An arginine is the most distinctive residue of this site: a positive charge on a helix, with greasy side chains close by, so that a binder must satisfy a polar group without giving up hydrophobic contact. It belongs to the organic hydroperoxide resistance transcriptional regulator, of which the chain shown may be a single domain. The binder is a 68-residue miniprotein.

Target sequence: MLCFALYSAGHAMQQAYKPLLDPLGLTYPQYLVLAALWAEDDQTLGALATQMQLASNTLTPLVKRLEAKGMLTRRRDPADERQVRIALTKTGRALQAHSVEVSRCFLDRTGLSMEQAIRLRDDVLGLRDTLREASDKDSAAGDAYISGGQKKAGH

Starting binder sequence: SHLSEEEILAIAREIVERKLYEYAMFNFGPEDLEEVVEEIKEEVAEALGSDGLDELVDELIEEMLHKR

Computed backbone of the complex, before any changes:
Amino acid sequence: MLCFALYSAGHAMQQAYKPLLDPLGLTYPQYLVLAALWAEDDQTLGALATQMQLASNTLTPLVKRLEAKGMLTRRRDPADERQVRIALTKTGRALQAHSVEVSRCFLDRTGLSMEQAIRLRDDVLGLRDTLREASDKDSAAGDAYISGGQKKAGH
Amino acid sequence: SHLSEEEILAIAREIVERKLYEYAMFNFGPEDLEEVVEEIKEEVAEALGSDGLDELVDELIEEMLHKR
């Protein structure tokens, strides 16, 4: 039940955001990119990808689409020209004023207090991190055992 | 140009709401609520030119956390 609860809640969450984001011309992933930049502007693409827990090749198309919409700019990092820095435009920064209303409307739809939402978020993030670490360990352990072909202890 | 009590409250509320929603809904910044509270107090003090507003900020934060 836990896995279905998270799976279905994630879909319901994205569907609930759609009518709130459509007037802004944004998809949910694009909105998350802006949210990360509102929290900390002028980041490298790599730092932004790490913050969002996305691969850089997943993030790049989102950033390019937002740049085409005039919400952010990409430029070479003056300290390291191999890196791309992402910064909000005036238009992208101004959208932050709408984010409070979007968040308020979304939270109202959940029926949660903000305190309850924070606690739920913390629990879900904790679960996500635990599951990611378990998957990383399994991948490393699986790689180690592939050539061995040994059976495992029975249960 | 002179800020009324209503304008002071509106500015402080906007900062509290924005910072708390960013923390609650995205968690891209500070890792815990205590850190966010300090950031809010600093931003309010800078925006209003007064560091005597900590109690107002605390009241607004409490209101927001338990709203609905």

The arginine is R121 of the target. In the starting design, Y23 on the binder's helix 1 hydrogen-bonded to it through both side chain and backbone, and N27, in the following loop, added another hydrogen bond. Elsewhere on helix 1, E17 formed a salt bridge with R104, Y21 lay against V100, S103, R104, L107 and M114, and F26 met Y31, L32 and A35. Helix 3 of the binder touched M114 and E115. Nothing here was measured at the bench: structures and effects alike are the output of a prediction model. Each variant was built on the parent, meaning the best design so far, and replaced it only if predicted to be better.

F26L shortened a side chain near the end of helix 1. The swap was expected to enhance affinity, and the variant became the parent. F26 had packed against Y31, L32 and A35; L26 kept only Y31, while the neighboring M25 gained L107 and N27 lost its contacts with R121. The tally of contacts does not explain the gain, though a smaller aliphatic group may simply have fitted this greasy patch with less crowding.

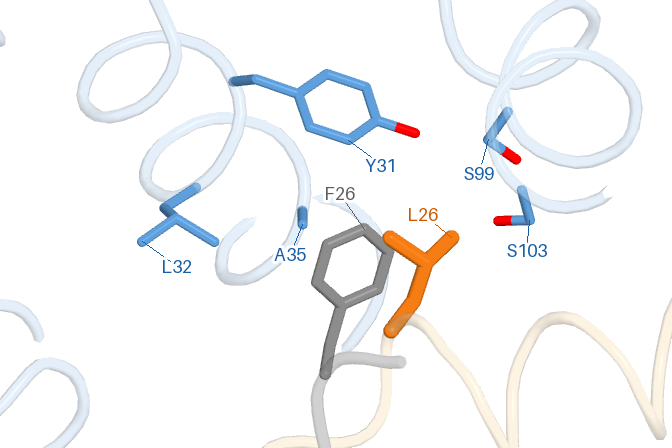
F26L in close-up, with the old side chain in gray, the new one in orange and target residues including Y31, L32 and A35 in blue. Throughout, dashed lines are the polar contacts of just the one model drawn; some don't hold up in repeat predictions, and the text doesn't count them.

L65M exchanged one hydrophobic residue for another on helix 3. The calculation put its affinity level with the parent's. L65 had packed on M114 and shared a backbone-to-backbone hydrogen bond with E115; M65 kept both and reached E115 and I118 as well. Since both side chains are nonpolar and similar in size, near equivalence is plausible.

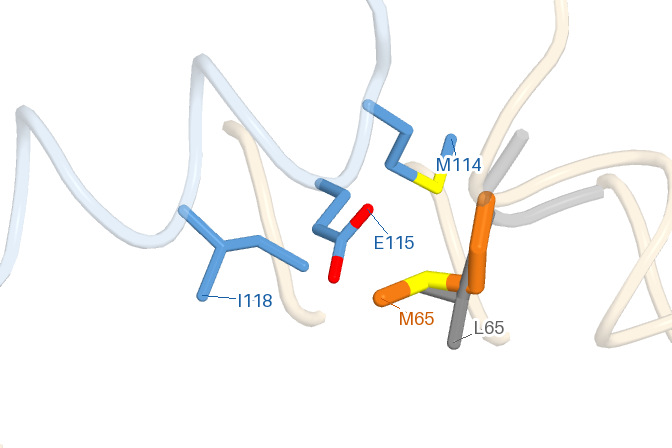
L65M beside target residues M114, E115 and I118.

K19H altered a helix 1 residue, and no real change in affinity was predicted. Neither K19 nor H19 made a steady contact with the target, so the swap probably had little to act on.

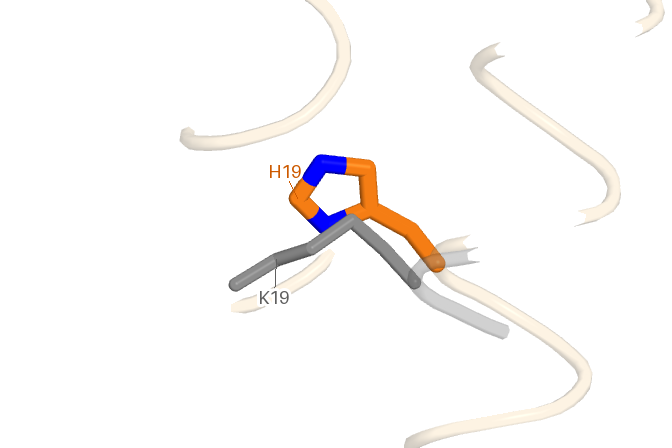
K19H, with no target residue close enough to be drawn.

M64E placed an acid on helix 3 where the parent had a thioether. The model foresaw essentially the same affinity. Both M64 and E64 packed on M114, and the nearby H66 picked up a contact with E115. Contact with M114 survived the change of polarity, which may be why the swap was tolerated.

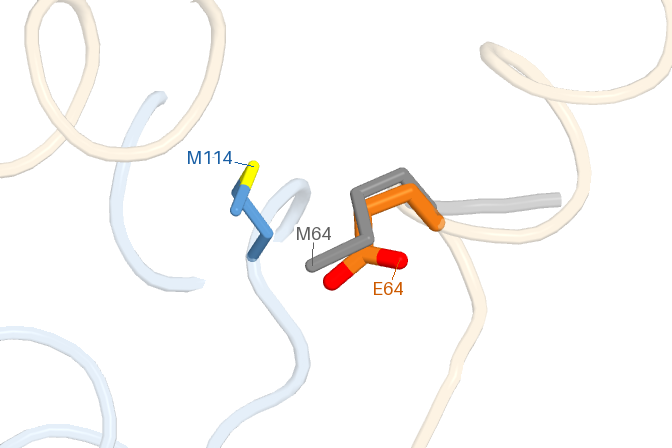
M64E next to target residue M114.

Y23D/L26H/L65M changed two positions on helix 1 and one on helix 3. Together they were expected to reduce affinity. D23 kept the backbone hydrogen bond to R121 and formed a salt bridge with it, but lost the tyrosine's packing on I118. H26 gave up packing on Y31 for a hydrogen bond to it, and touched A35 and S99. M65 gained E115 and I118, while L20 and A24 came away from M114. Losing nonpolar surface at positions 23 and 26 may have outweighed the new polar contacts, but the two swaps cannot be separated; L65M alone had been neutral.

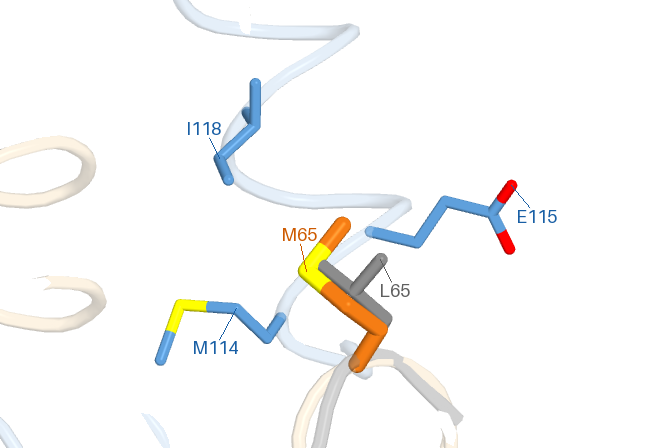
L65M within the triple variant, with target residues M114, E115 and I118.

Y21F/A24Y/L65M removed a hydroxyl and added a bulky ring on helix 1, alongside the helix 3 swap already seen. The calculation disfavored the combination. F21 held all of the tyrosine's contacts, S103, R104, L107 and M114, and added V100. Y24 kept I118 and made a backbone hydrogen bond to R121, but lost A24's contact with M114. M25 lost F106 and L107, and L26 lost Y31. The much larger side chain at position 24 may have disturbed its neighbors, though a cost from Y21F cannot be excluded.

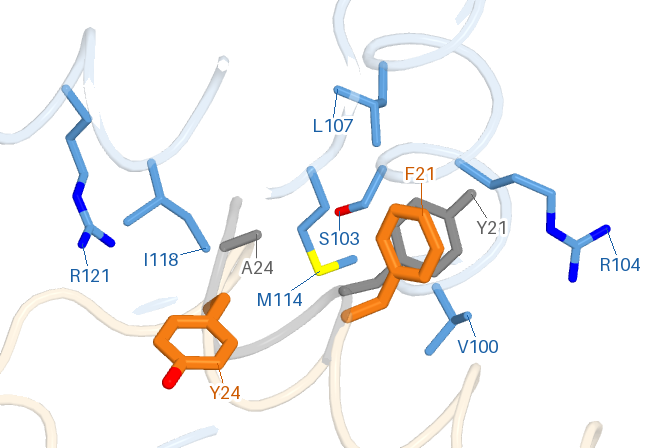
Y21F and A24Y, with target residues including V100, L107, M114 and I118.

Y21R put a positive charge in the middle of helix 1's contact face. A severe loss of affinity was predicted, and the model no longer placed the binder with confidence. The parent's Y21 had packed on S103, R104, L107 and M114. Arginine is long enough to make contacts, but its charge is poorly matched to L107 and M114 and would be repelled by R104.

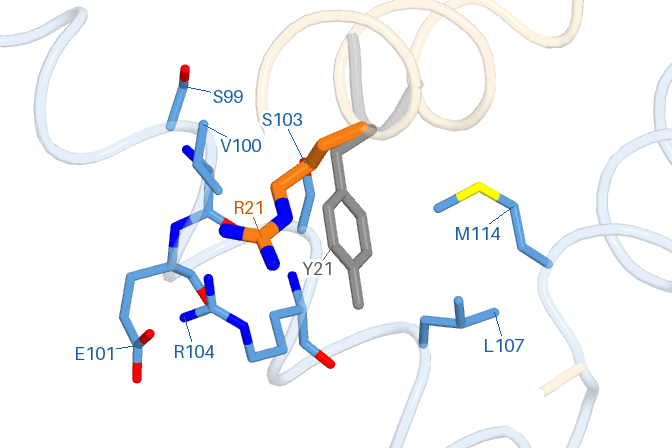
Y21R laid onto the parent's pose, near target residues R104, L107 and M114.

Y21D/L26W/F28H spanned helix 1 and the loop after it. The variant was expected to bind far more weakly than the parent, with no dependable placement on the target. It replaced Y21's broad contact, L26's packing on Y31, and F28's packing on L32, A35, A36 and Q51. An acid at position 21 could in principle attract R104, yet it offers little to the hydrophobic residues nearby. How the damage divides among the three swaps is unknown.

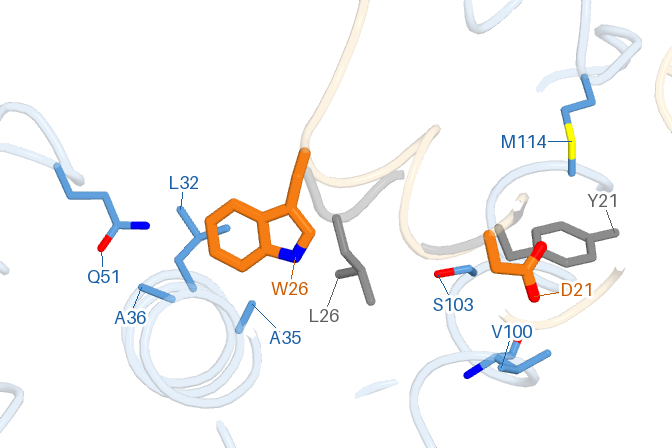
Y21D and L26W laid onto the parent's pose, with target residues including A35, V100, S103 and M114.

E17W/Y21Q/A24E revised three positions along helix 1. Here too the calculation forecast a drastic drop in affinity and gave no trustworthy pose. The parent had used E17 for a salt bridge with R104 and packing on V100, Y21 for its cluster around L107 and M114, and A24 for contacts with M114 and I118. The variant removed an acid facing a base and put polar groups among nonpolar ones; either could have contributed, and no single swap can be blamed.

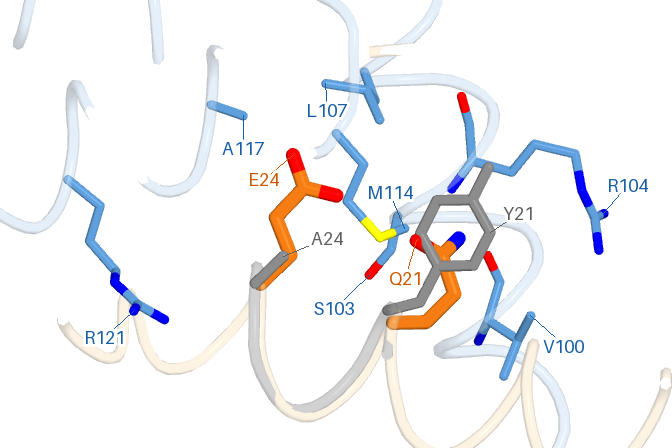
Y21Q and A24E laid onto the parent's pose, with target residues including R104, L107, M114 and R121.

M64F brought an aromatic ring to helix 3. Predicted affinity stayed about where it was. M64 had packed on M114, whereas F64 made only marginal contact with it; L65 meanwhile gained a backbone-to-backbone hydrogen bond with M114. As glutamate was also tolerated here, position 64 probably contributes little through its side chain.

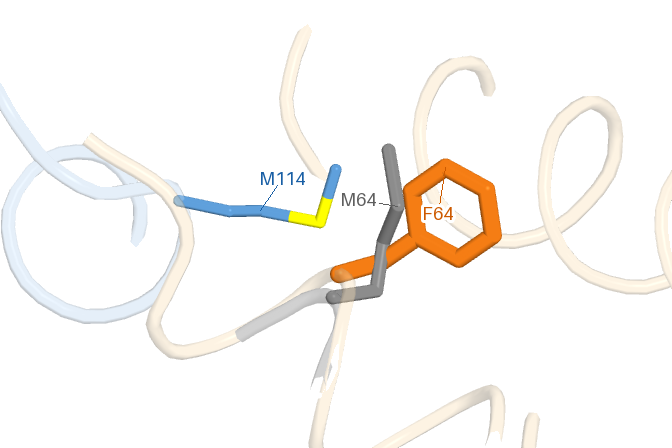
M64F near target residue M114.

Y23H replaced the tyrosine facing R121. The model saw no meaningful difference in affinity. H23 preserved the packing on I118 and both hydrogen bonds to R121, one from its backbone and one from its side chain, but no longer packed against the arginine. Like tyrosine, histidine is an aromatic that can hydrogen-bond, which may explain why the two were interchangeable.

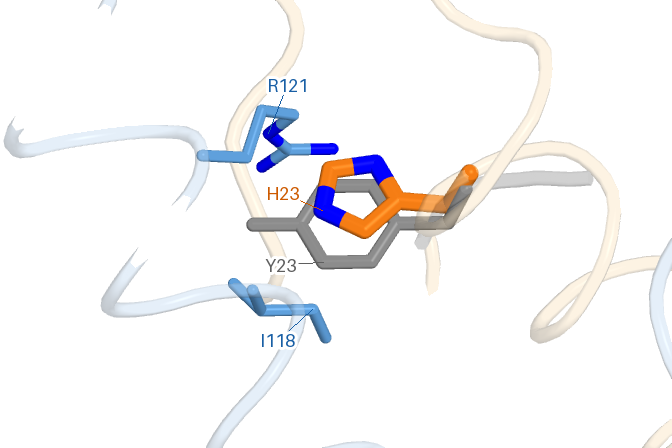
Y23H with target residues I118 and R121.

Y23H/M25F/F28P combined that swap with a new ring on helix 1 and a proline in the loop. The forecast was for affinity much like the parent's. F25 packed on S103, F106 and L107, just as M25 had. P28 kept only Q51 of F28's four contacts, losing L32, A35 and A36. H23 retained its backbone hydrogen bond to R121 but not the one from its side chain, and G29 supplied a backbone hydrogen bond of its own. Gains and losses may have offset one another, the smaller proline giving up nonpolar contact.

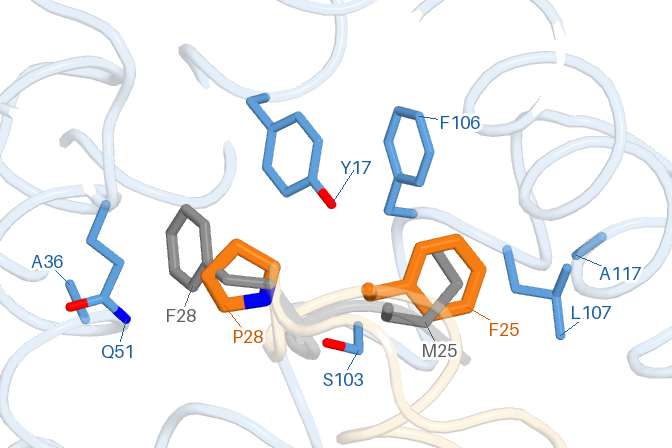
M25F and F28P, with target residues including A36, Q51, F106 and L107.

Y23H/M25F/L65M retained F28 and changed helix 3 instead. This combination was favored by the calculation and became the new parent. F25 again covered S103, F106 and L107; H23 held I118 and both hydrogen bonds to R121; M65 packed on M114, E115 and I118. L26 gained S99, while L20 and A24 lost M114. Y23H and L65M had each been neutral alone, so the ring at position 25 may have helped, but M25F was never tested by itself and a joint effect is equally possible.

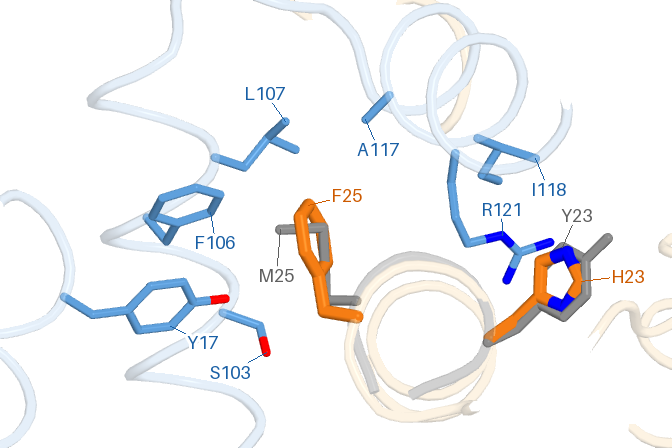
M25F and Y23H, with target residues including S103, F106, L107 and R121.

D32P introduced a proline in the loop beyond helix 1. It was expected to enhance affinity and was carried forward as the parent. Neither D32 nor P32 made a steady contact with the target. Elsewhere, G29 gained a backbone hydrogen bond to R121, while H23 lost its side-chain one and A24 lost I118. These exchanges do not clearly account for the benefit; proline's rigidity may have steadied the loop.

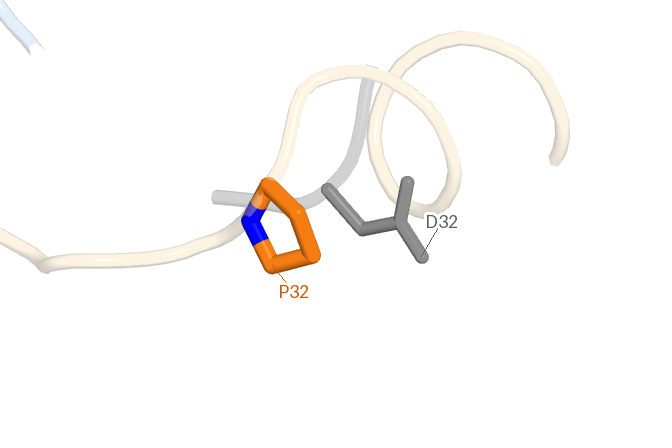
D32P, with no target residue close enough to be drawn.

F25V trimmed the ring on helix 1 to a small branched group. The prediction was a very large loss of affinity. F25 had packed on S103, F106 and L107, and V25 kept only S103. Y21 lost V100, L26 lost S99 and G29 lost its hydrogen bond to R121, although H23 and A24 recovered contacts with R121 and I118. Valine is probably too small to fill the space the ring had occupied.

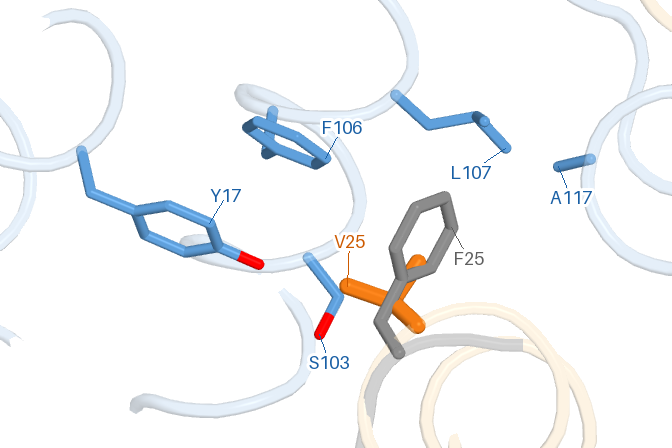
F25V with target residues including S103, F106 and L107.

F25L tried a larger aliphatic group at the same position. It too was expected to reduce affinity, though less drastically than valine. L25 kept S103 and F106 but lost L107; Y21 again lost V100 and G29 its hydrogen bond. The ordering fits the size of the side chain, with leucine recovering part of what valine gave up.

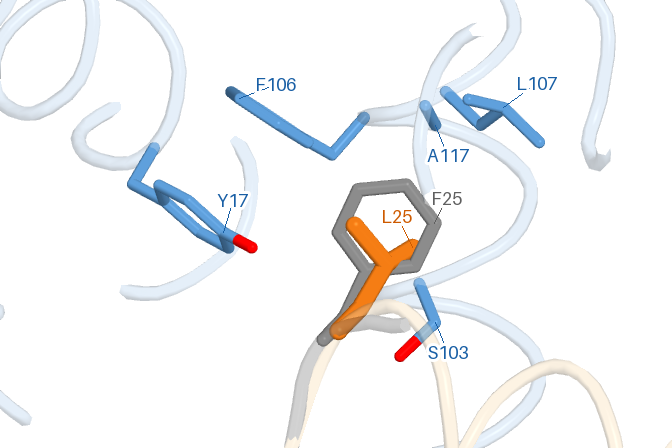
F25L with target residues including S103, F106 and L107.

Y21N set a short amide in the center of helix 1. The calculation strongly disfavored it, and the binder's placement became unreliable. In the parent, Y21 had packed on V100, S103, R104, L107 and M114. Asparagine is too small and polar to replace that nonpolar surface, a likely reason for the collapse.

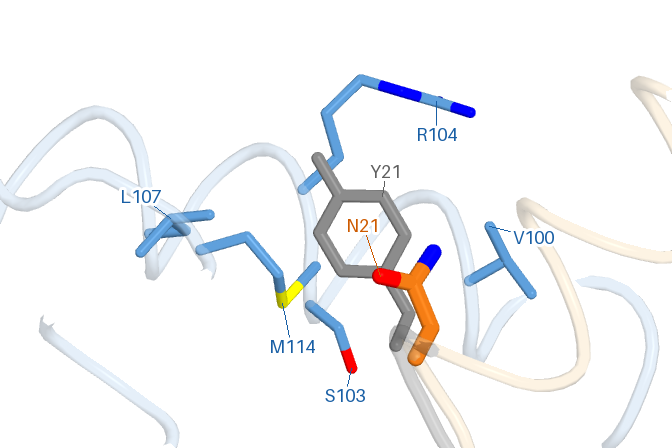
Y21N laid onto the parent's pose, with target residues including V100, L107 and M114.

H66K put a longer, positively charged side chain near the end of helix 3. Affinity was modelled as practically unchanged. H66 had hydrogen-bonded to E115; K66 lost that bond and only grazed S113, where R68 also gained a contact. Despite their opposite charges, K66 and E115 formed no steady contact, and losing the original bond apparently cost little.

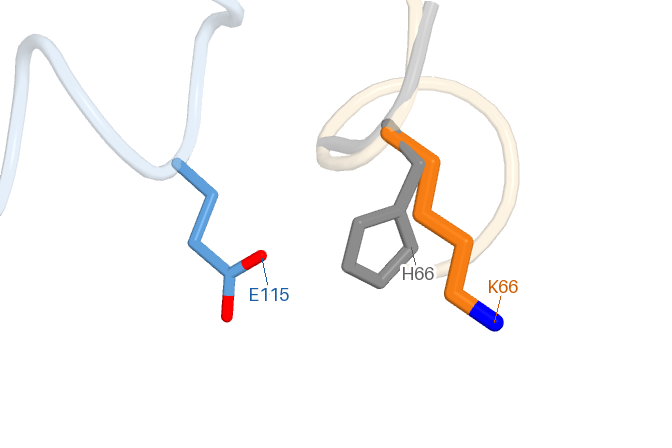
H66K near target residue E115.

L26K placed a charge where helix 1 met Y31 and S99. A steep fall in affinity was predicted. K26 lost both contacts and did no more than skim A39. H23 regained its side-chain hydrogen bond to R121, A24 regained I118 and P30 touched R121, but G29 lost its backbone bond. A charged amine probably sits poorly in this largely nonpolar patch.

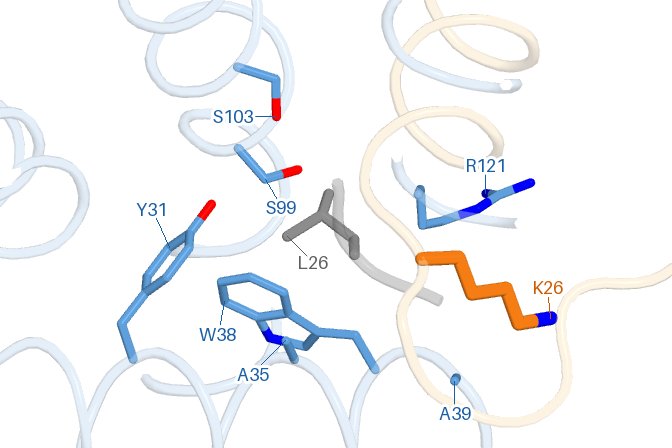
L26K with target residues including Y31, A35, A39 and S99.

The parent left standing carried F26L, Y23H, M25F, L65M and D32P, and was predicted to bind far better than the starting design.

Final binder sequence: SHLSEEEILAIAREIVERKLYEHAFLNFGPEPLEEVVEEIKEEVAEALGSDGLDELVDELIEEMMHKR

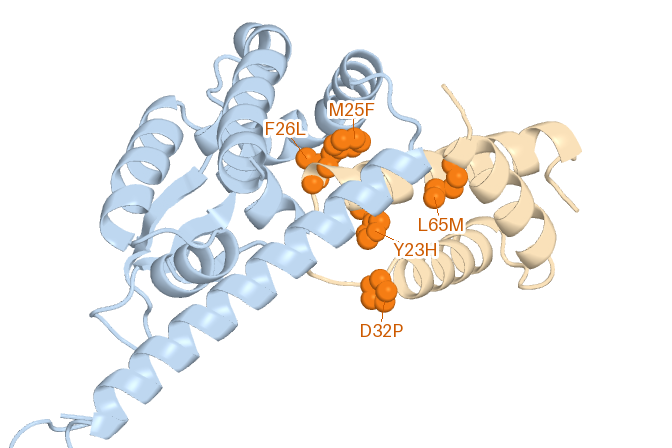
The whole final complex, with the target in pale blue, the binder in pale orange and the side chains that differ from the start as orange spheres.

What this target wants, as far as the predictions show, is a mostly nonpolar helix 1 with polar groups at a few points. Position 21 carries the center and favors tyrosine's large aromatic surface over V100, L107 and M114. Arginine and asparagine each failed there alone, and aspartate and glutamine failed in company; phenylalanine kept the contacts, but its one trial was confounded by A24Y. Position 25 favors a phenylalanine against S103, F106 and L107, with leucine weaker and valine much weaker. Position 26 favors leucine over phenylalanine and should not carry lysine.

At R121, tyrosine and histidine served equally well at position 23, while aspartate's salt bridge did not rescue the combination that contained it. E17 opposite R104, a small residue at position 24 and phenylalanine at position 28 look sensible to keep, though changes there were tried only in groups. On helix 3, leucine or methionine suits position 65, and positions 64 and 66 are tolerant. Proline at position 32 was favored without touching the target, a reminder that a useful swap need not lie at the interface. Above all, the predictions favor keeping charge and small polar groups out of the center of helix 1.